Client: The target is a glutaredoxin domain-containing protein, or possibly one domain of it. The site takes in a helix, the loop after it and a nearby strand, and the binder is a nanobody.

Target sequence: MEDKVVIYGRPGCPFTDKALAAYGERAKYINVQSDSEKLQEMLILSEGVRKVPVIVEGGNVTIGYGGT

Starting nanobody: EVQLVESGGGLVQPGGSLRLSCAASGRTSNINSMAWYRQAPGKGRELVAGILKNGDPLYADSVKGRFTISRDNAKNTLYLQMNSLRPEDTAVYYCVALQRLPGDTNPGRLQYNEYWGQGTLVTVSS

This is the structural model for those sequences.
Amino acid sequence: MEDKVVIYGRPGCPFTDKALAAYGERAKYINVQSDSEKLQEMLILSEGVRKVPVIVEGGNVTIGYGGT
Amino acid sequence: EVQLVESGGGLVQPGGSLRLSCAASGRTSNINSMAWYRQAPGKGRELVAGILKNGDPLYADSVKGRFTISRDNAKNTLYLQMNSLRPEDTAVYYCVALQRLPGDTNPGRLQYNEYWGQGTLVTVSS
């Protein structure tokens, strides 16, 4: 609760899985494949970029995980 | 800082229309996305509509075809035209703005200040 990390992702995405493992119990997972309103929330945060995961921590929005 | 002031709420019969406005003032440069959220009694806040920096609108499925979001960048004002209102649209409507921090141009890691208005009450009742 106090660790406000929200991870927008989709099932079967290895980068989503890596992000969830790295944040552990701090992470709240949101499946944007099954919830179109949550996908739209993700797109507002990412400025329209449809890449998962989108990781929201405080005022920081990170698009992607584990890349170069 | 950014101040957001909503207006346009009120009491309206089912099938009616209202137009909400949200005026942004203060240090309004780099406001990218803006959105309307609403909160009905006993429920959590939910997205109603958003508008991206590029002007593309996004809508919750429950309001598509009835509500129109728009933004006047010259006036720093966000609008929500609400048509065909239903009792389930009754809620406090909040304006939200995401302002990119000064100098932040990184496309893969975005830093925002998040601002919320005070809310404006919309009541749809027969």

How do the two meet?

Consultant: Every structure and outcome here is computed, so superior and inferior refer to a predicted interface score and never to a measured affinity. Numbering runs sequentially along each chain, without an antibody scheme.

The binder's framework Leu47 and CDR2 residues Leu52 and Leu58 gather around Ile44 on the target helix. CDR3 makes backbone hydrogen bonds to target Gly59, Val61 and Ile63, while binder Asn32 and Tyr112 hydrogen-bond to target Glu47 in the loop. Each variant is built on and compared with the best design so far, which I call the template.

Client: What does Pro107Glu do, in CDR3?

Consultant: It is inferior by the score, so proline stays. Both residues only graze target Ile63, and the contacts don't explain the drop. Proline may help hold the loop in shape.

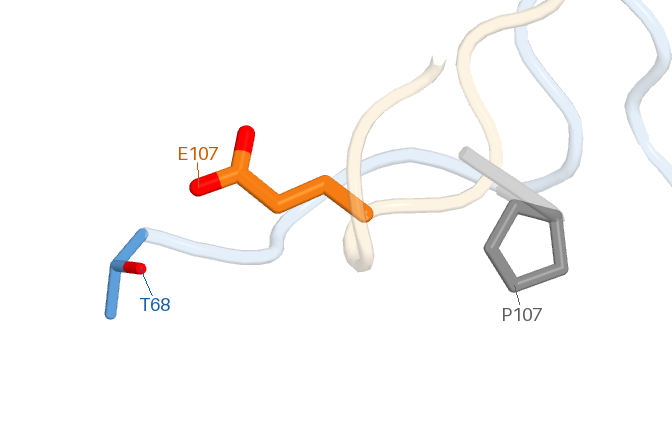
Pro107Glu near target Thr68, with the old binder laid onto the new pose, the old side chain gray, the new one orange and target residues blue. Only one of the repeated predictions is pictured each time, with dashes for its possible hydrogen bonds; the text counts only contacts that most of the models share.

Client: How about Gly50Val + Leu52Asn + Leu58Tyr in CDR2, together with Arg109Val in CDR3?

Consultant: That variant is far inferior by the score, and it has no reliable pose. In the template, binder Leu52 and Leu58 cover target Ile44, with binder Gly50 close by. Crowding or lost hydrophobic contact could be responsible, but the four edits can't be separated here.

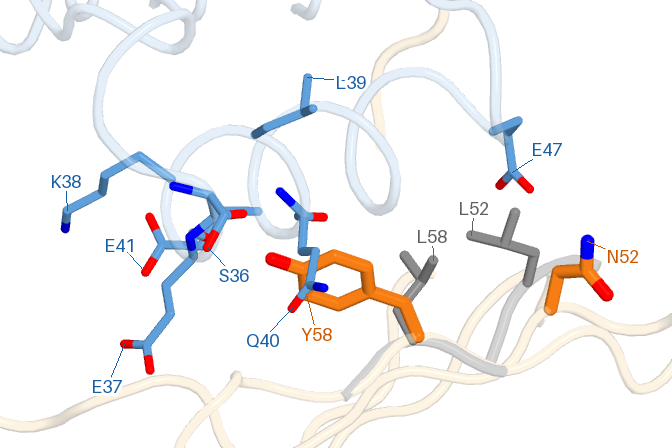
Leu58Tyr + Leu52Asn laid onto the template's pose, with target Ser36, Glu37, Lys38, Leu39, Gln40, Glu41 and Glu47.

Client: And Leu58His by itself?

Consultant: By the score it is about level, and the template stands. Histidine keeps leucine's packing against target Gln40, Leu43 and Ile44 and adds a hydrogen bond to Gln40. Binder Tyr37 gains a bond to target Glu41, and binder Leu52 meets target Glu47. However, the backbones of binder Tyr59 and Ala60 let go of target Gln40, so gains and losses may cancel.

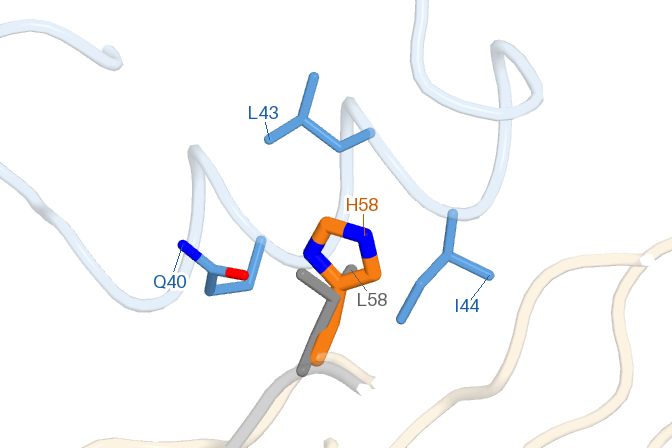
Leu58His with target Gln40, Leu43 and Ile44.

Client: What happens with Gly50Tyr?

Consultant: The result is far inferior by the score, and the binder can't be placed with confidence. Its Gly50 sits just within reach of target Ile44. Since glycine has no side chain, I infer that an aromatic ring takes up room the helix needs.

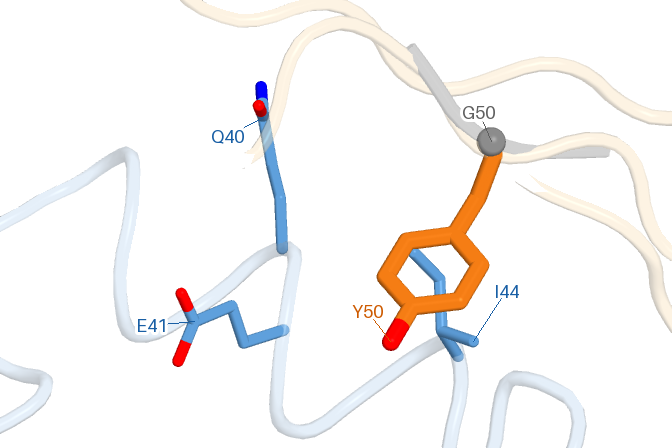
Gly50Tyr laid onto the template's pose, with target Gln40, Glu41 and Ile44.

Client: In CDR1, how does Ser33Met fare?

Consultant: Methionine is inferior by the score and isn't kept. Serine hydrogen-bonds to the backbone of target Ile44, whereas methionine merely brushes that residue. Binder Asn32 also stops packing against target Glu47, and binder Tyr59 and Ala60 lose their bonds to target Gln40. The long side chain may shift how the binder sits on the helix.

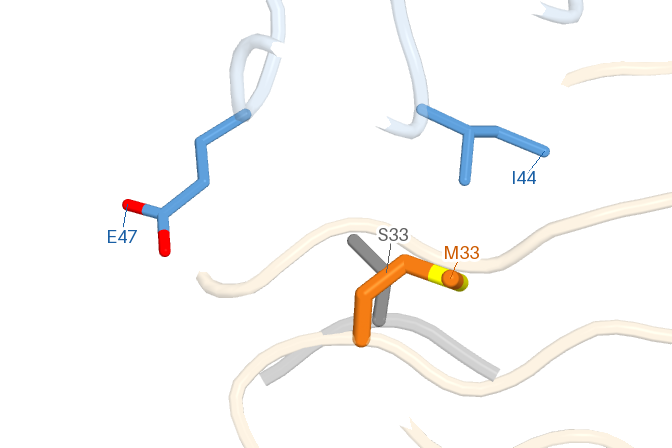
Ser33Met with target Ile44 and Glu47.

Client: What about Leu58Ile + Leu110Arg + Gln111Arg, spanning CDR2 and CDR3?

Consultant: Together they are inferior by the score. Binder Arg110 forms a salt bridge with target Glu47 and keeps leucine's strand contacts, while Arg111 still bonds to target Asn60. But binder Ile58 no longer reaches target Ile44, binder Leu98 leaves target Leu45, and binder Ala60 loses its bond to target Gln40. The new charge pair apparently doesn't make up for a looser fit on the helix.

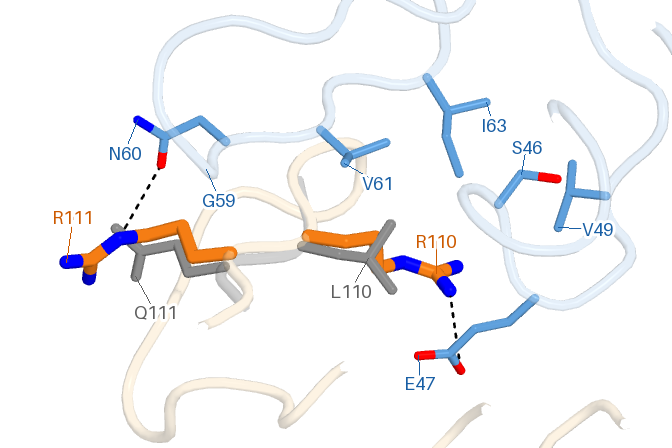
Leu110Arg + Gln111Arg with target Ser46, Glu47, Val49, Gly59, Asn60, Val61 and Ile63.

Client: What comes of Gly108Tyr, in CDR3?

Consultant: It is superior by the score and becomes the template. Glycine offers only a backbone hydrogen bond to target Ile63. Tyrosine keeps that bond and also rests against the isoleucine, plausibly burying more hydrophobic surface without disturbing the backbone pairing.

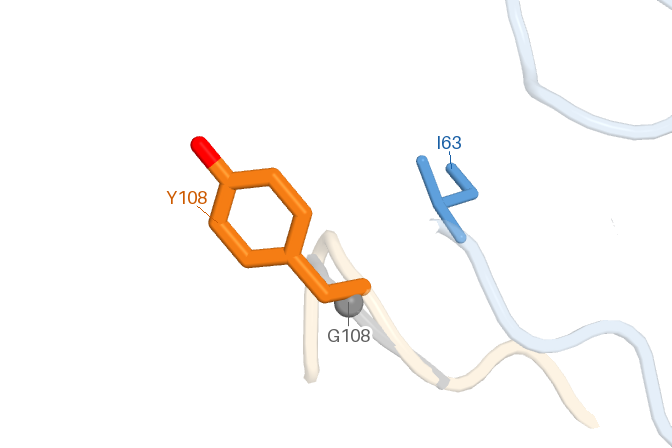
Gly108Tyr with target Ile63.

Client: And Tyr59Glu + Leu110Tyr + Gln111His?

Consultant: The score is essentially unchanged, so none is carried forward. In CDR2, Glu59 keeps the backbone bond to target Gln40. Binder Tyr110 still lies against target Val61 and Ile63, but leaves Glu47 and takes over binder Tyr112's bond to the target Leu45 backbone. Binder His111 retains the bond to target Asn60 and adds one to target Gly59. Extra hydrogen bonds need not help, perhaps because polar groups must shed water to form them.

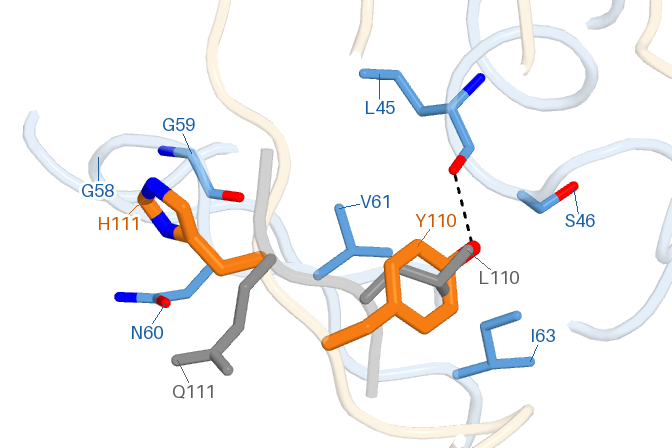
Leu110Tyr + Gln111His with target Leu45, Ser46, Gly58, Gly59, Asn60, Val61 and Ile63.

Client: How does Gly50Leu compare?

Consultant: By the score it is far inferior, with no dependable pose. Leucine might seem a natural partner for target Ile44, but valine, tyrosine and leucine at binder position 50 all go with a lost pose, the latter two as lone edits. That suggests too little space there, or a backbone shape that favors glycine.

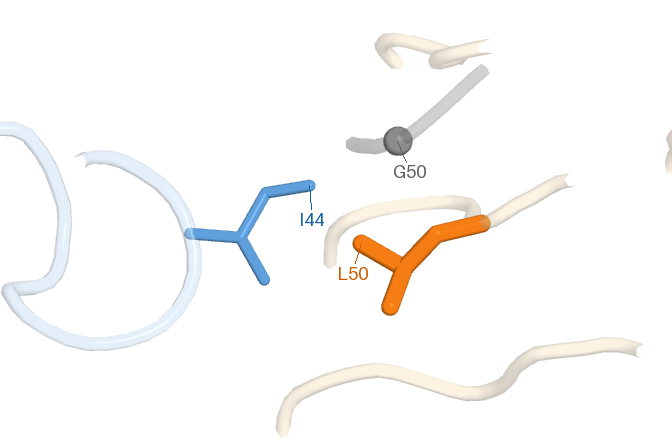
Gly50Leu laid onto the template's pose, with target Ile44.

Client: What about Ala35Val + Gln111Ile + Tyr112Lys, in CDR1 and CDR3?

Consultant: This set is far inferior by the score. Binder Val35 gains packing against target Ile44, and Lys112 forms a salt bridge with target Glu47. Yet tyrosine's contact with target Val61 and its backbone bond to target Gly59 vanish, and Ile111 lacks glutamine's bond to target Asn60. Binder Ser33, Leu98 and Leu110 lose contacts too. Disruption along the strand is a likely cost, though no single edit is isolated.

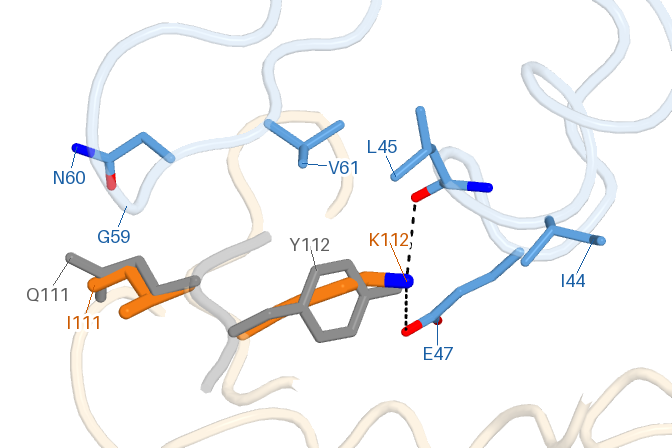
Tyr112Lys + Gln111Ile with target Ile44, Leu45, Glu47, Gly59, Asn60 and Val61.

Client: Where does Lys53Arg + Leu58Ile + Asp104Tyr + Pro107Tyr land?

Consultant: It is far inferior to the template by the score. Binder Tyr107 reaches target Val49 and other CDR3 residues add packing, while binder Arg53 and Tyr104 hardly engage. Binder Ile58 trades target Leu43 for Ile44, and binder Ser33 and Tyr112 lose their hydrogen bonds to the helix backbone. Those losses may matter, but the contacts don't clearly account for so large a fall.

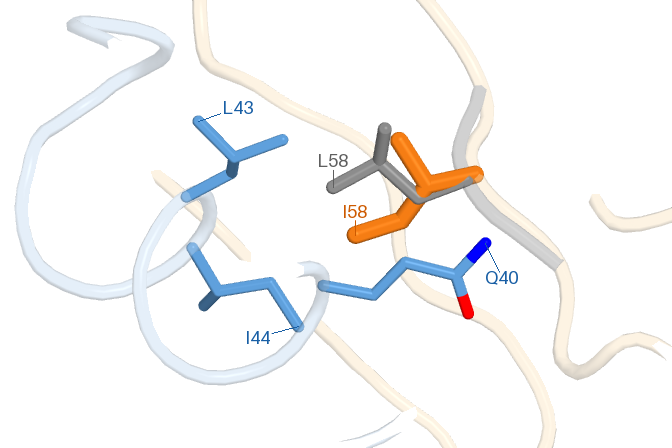
Leu58Ile with target Gln40, Leu43 and Ile44.

Client: And Asn32Lys + Leu58His + Tyr59Leu, in CDR1 and CDR2?

Consultant: The variant is superior by the score, and all three edits join Tyr108 in the template. Binder His58 hydrogen-bonds to target Gln40 and packs against Gln40, Leu43 and Ile44. Binder Lys32 leans on target Glu47 without asparagine's hydrogen bond, and Leu59 gives up the backbone bond to target Gln40.

Elsewhere, binder Tyr37 bonds to target Glu41, binder Ser33 and Leu52 gain packing, and Gln111 loses its bond to target Asn60. The helix may be better seated, but Leu58His alone is neutral on the starting design, so histidine can't simply take the credit.

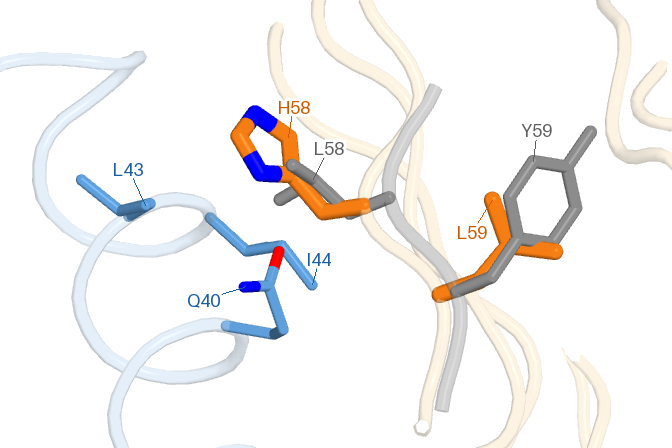
Leu58His + Tyr59Leu with target Gln40, Leu43 and Ile44.

Client: What does Tyr108Phe do?

Consultant: Phenylalanine is far inferior by the score, and no trustworthy pose emerges. The edit removes only a hydroxyl, and tyrosine's packing and backbone bond with target Ile63 don't obviously need it. Even glycine supports a pose here in the starting design, so the contacts leave this unexplained.

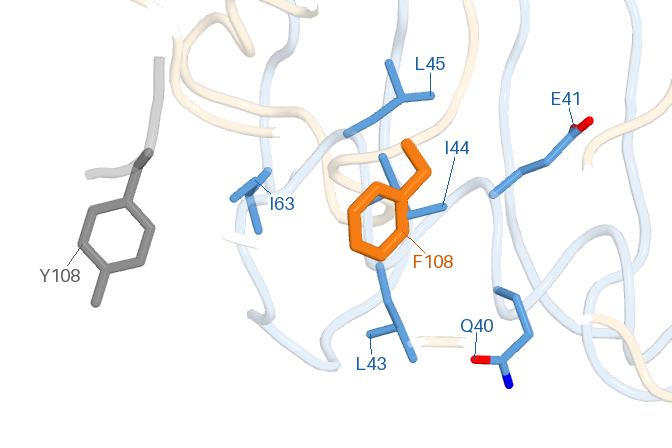
Tyr108Phe laid onto the template's pose, with target Gln40, Glu41, Leu43, Ile44, Leu45 and Ile63.

Client: How about Ser33Ile + Leu59His + Tyr108Leu?

Consultant: By the score, that combination is far inferior. Binder Leu108 preserves both kinds of contact with target Ile63. Binder Ile33 packs against target Ile44 and Leu45 but lacks serine's hydrogen bond, and His59 only skims target Glu37. In the framework, Tyr37 and Leu47 lose hydrogen bonds to the helix, and Asp61 replaces Glu46 as the acid near target Glu37. A shifted fit on the helix could be the cause, but the responsible edit is unclear.

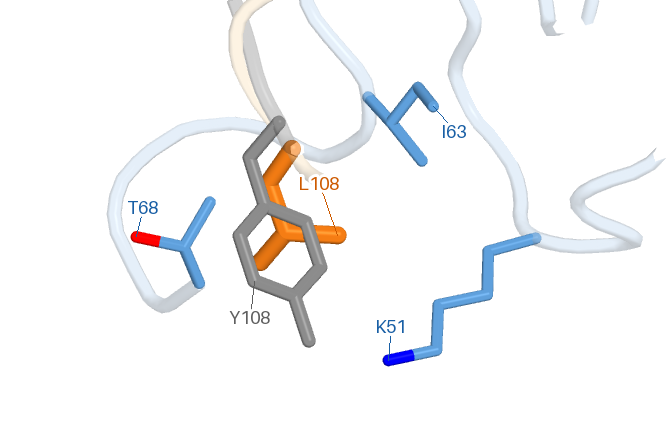
Tyr108Leu with target Lys51, Ile63 and Thr68.

Client: And Asp56Glu, in CDR2?

Consultant: It roughly ties with the template by the score and isn't adopted. Neither residue makes a lasting target contact, so a slightly longer side chain with the same charge presumably has little to alter.

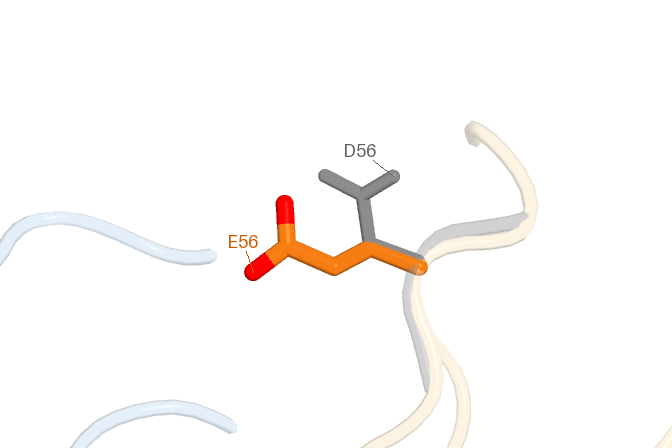
Asp56Glu, with no target residue close enough to be drawn.

Client: How does Leu52Asn + His58Ile + Leu110Arg + Tyr112Leu fare?

Consultant: It comes out far inferior by the score, without a credible pose. In the template, binder His58 holds the helix, Leu52 meets target Glu47, and binder Leu110 and Tyr112 span the target's loop and strand. Changing them together may weaken every part of the site, but I can't single out one edit.

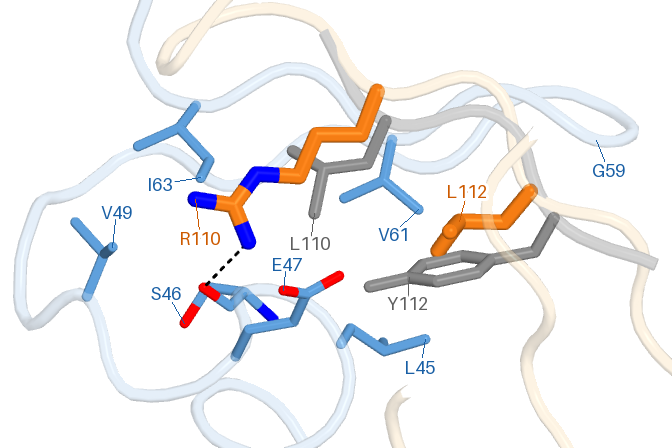
Leu110Arg + Tyr112Leu with target Leu45, Ser46, Glu47, Val49, Gly59, Val61 and Ile63.

Client: What about Ser33Pro + Asp56Glu + Leu101Gly + Leu110Phe?

Consultant: This one is superior by the score, and the template takes all four edits. Binder Pro33 loses serine's hydrogen bond but fits against target Ile44 and Glu47, so that bond seems dispensable here. Binder Phe110 covers target Val61 and Ile63, where leucine covers Glu47 and Ile63, and keeps the backbone bond to Val61. Binder Gln111 now packs against target Asn60, and binder Tyr112 replaces Leu98 against target Leu45.

Binder Glu56 scarcely meets target Gly48, and position 101 in CDR3 makes no lasting contact before or after. An aromatic ring over two branched hydrophobic residues is an appealing explanation, but the gain belongs to the group.

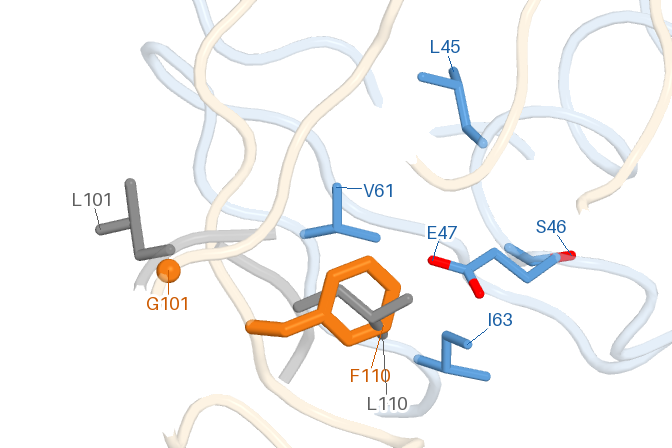
Leu110Phe + Leu101Gly with target Leu45, Ser46, Glu47, Val61 and Ile63.

Client: What happens with Phe110Gly?

Consultant: Glycine is far inferior by the score, so phenylalanine stays. The backbone bond to target Val61 survives, but the packing against Val61 and Ile63 goes. Binder Gln111 also leaves target Asn60, and binder Tyr112 leaves target Leu45. The side chain probably both covers the strand and steadies its neighbors.

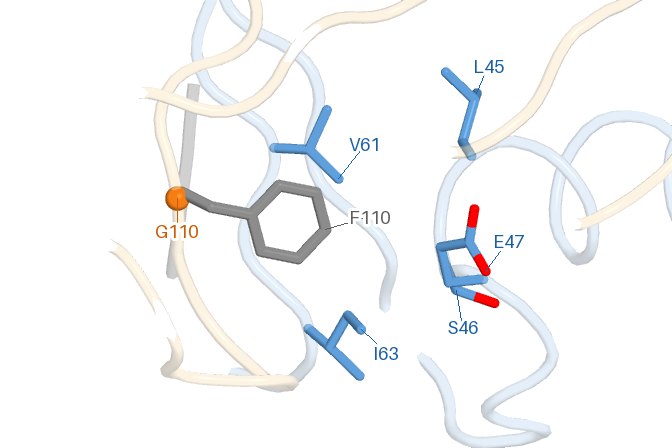
Phe110Gly with target Leu45, Ser46, Glu47, Val61 and Ile63.

Client: And Lys32Arg?

Consultant: It is on a par by the score, and lysine remains. Arginine keeps the packing against target Glu47 and adds a salt bridge, whose benefit may be offset by the cost of shedding water.

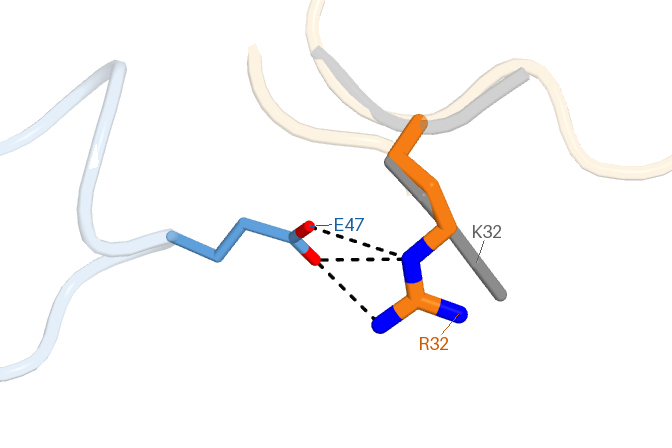
Lys32Arg with target Glu47.

Client: Which design is best overall?

Consultant: It is the template carrying Asn32Lys + Ser33Pro + Asp56Glu + Leu58His + Tyr59Leu + Leu101Gly + Gly108Tyr + Leu110Phe. It is far superior to the start by the score, with a confidently predicted interface.

Final nanobody: EVQLVESGGGLVQPGGSLRLSCAASGRTSNIKPMAWYRQAPGKGRELVAGILKNGEPHLADSVKGRFTISRDNAKNTLYLQMNSLRPEDTAVYYCVALQRGPGDTNPYRFQYNEYWGQGTLVTVSS

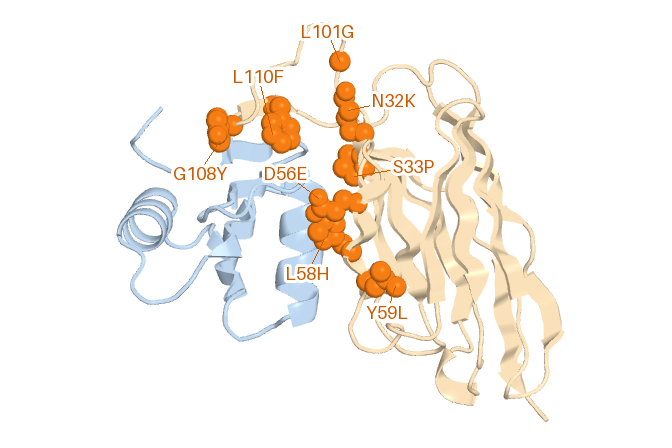
The whole final complex, with the target pale blue, the binder pale orange and side chains that differ from the start as orange spheres.

Client: What does this target want from a binder?

Consultant: The predictions favor a CDR3 that pairs its backbone with the target strand and covers Val61 and Ile63 with large side chains. That means tyrosine specifically at binder position 108, a bulky hydrophobic residue such as phenylalanine at 110, and Tyr112, which also hydrogen-bonds to target Leu45 and Glu47.

On the helix, they favor binder Pro33, Leu47 and His58 fitted around target Ile44, with glycine at binder position 50. Binder His58 and Tyr37 supply hydrogen bonds to target Gln40 and Glu41, though Pro33 and His58 help only within groups of edits.

They disfavor bulk at binder position 50, methionine at 33, glutamate at 107, phenylalanine at 108 and glycine at 110. Variants with isoleucine at 58 or without Tyr112 also fall, always alongside other edits. No variant whose edited residue gains a salt bridge to target Glu47 is superior, so the predictions argue against trading packing for that charge pair.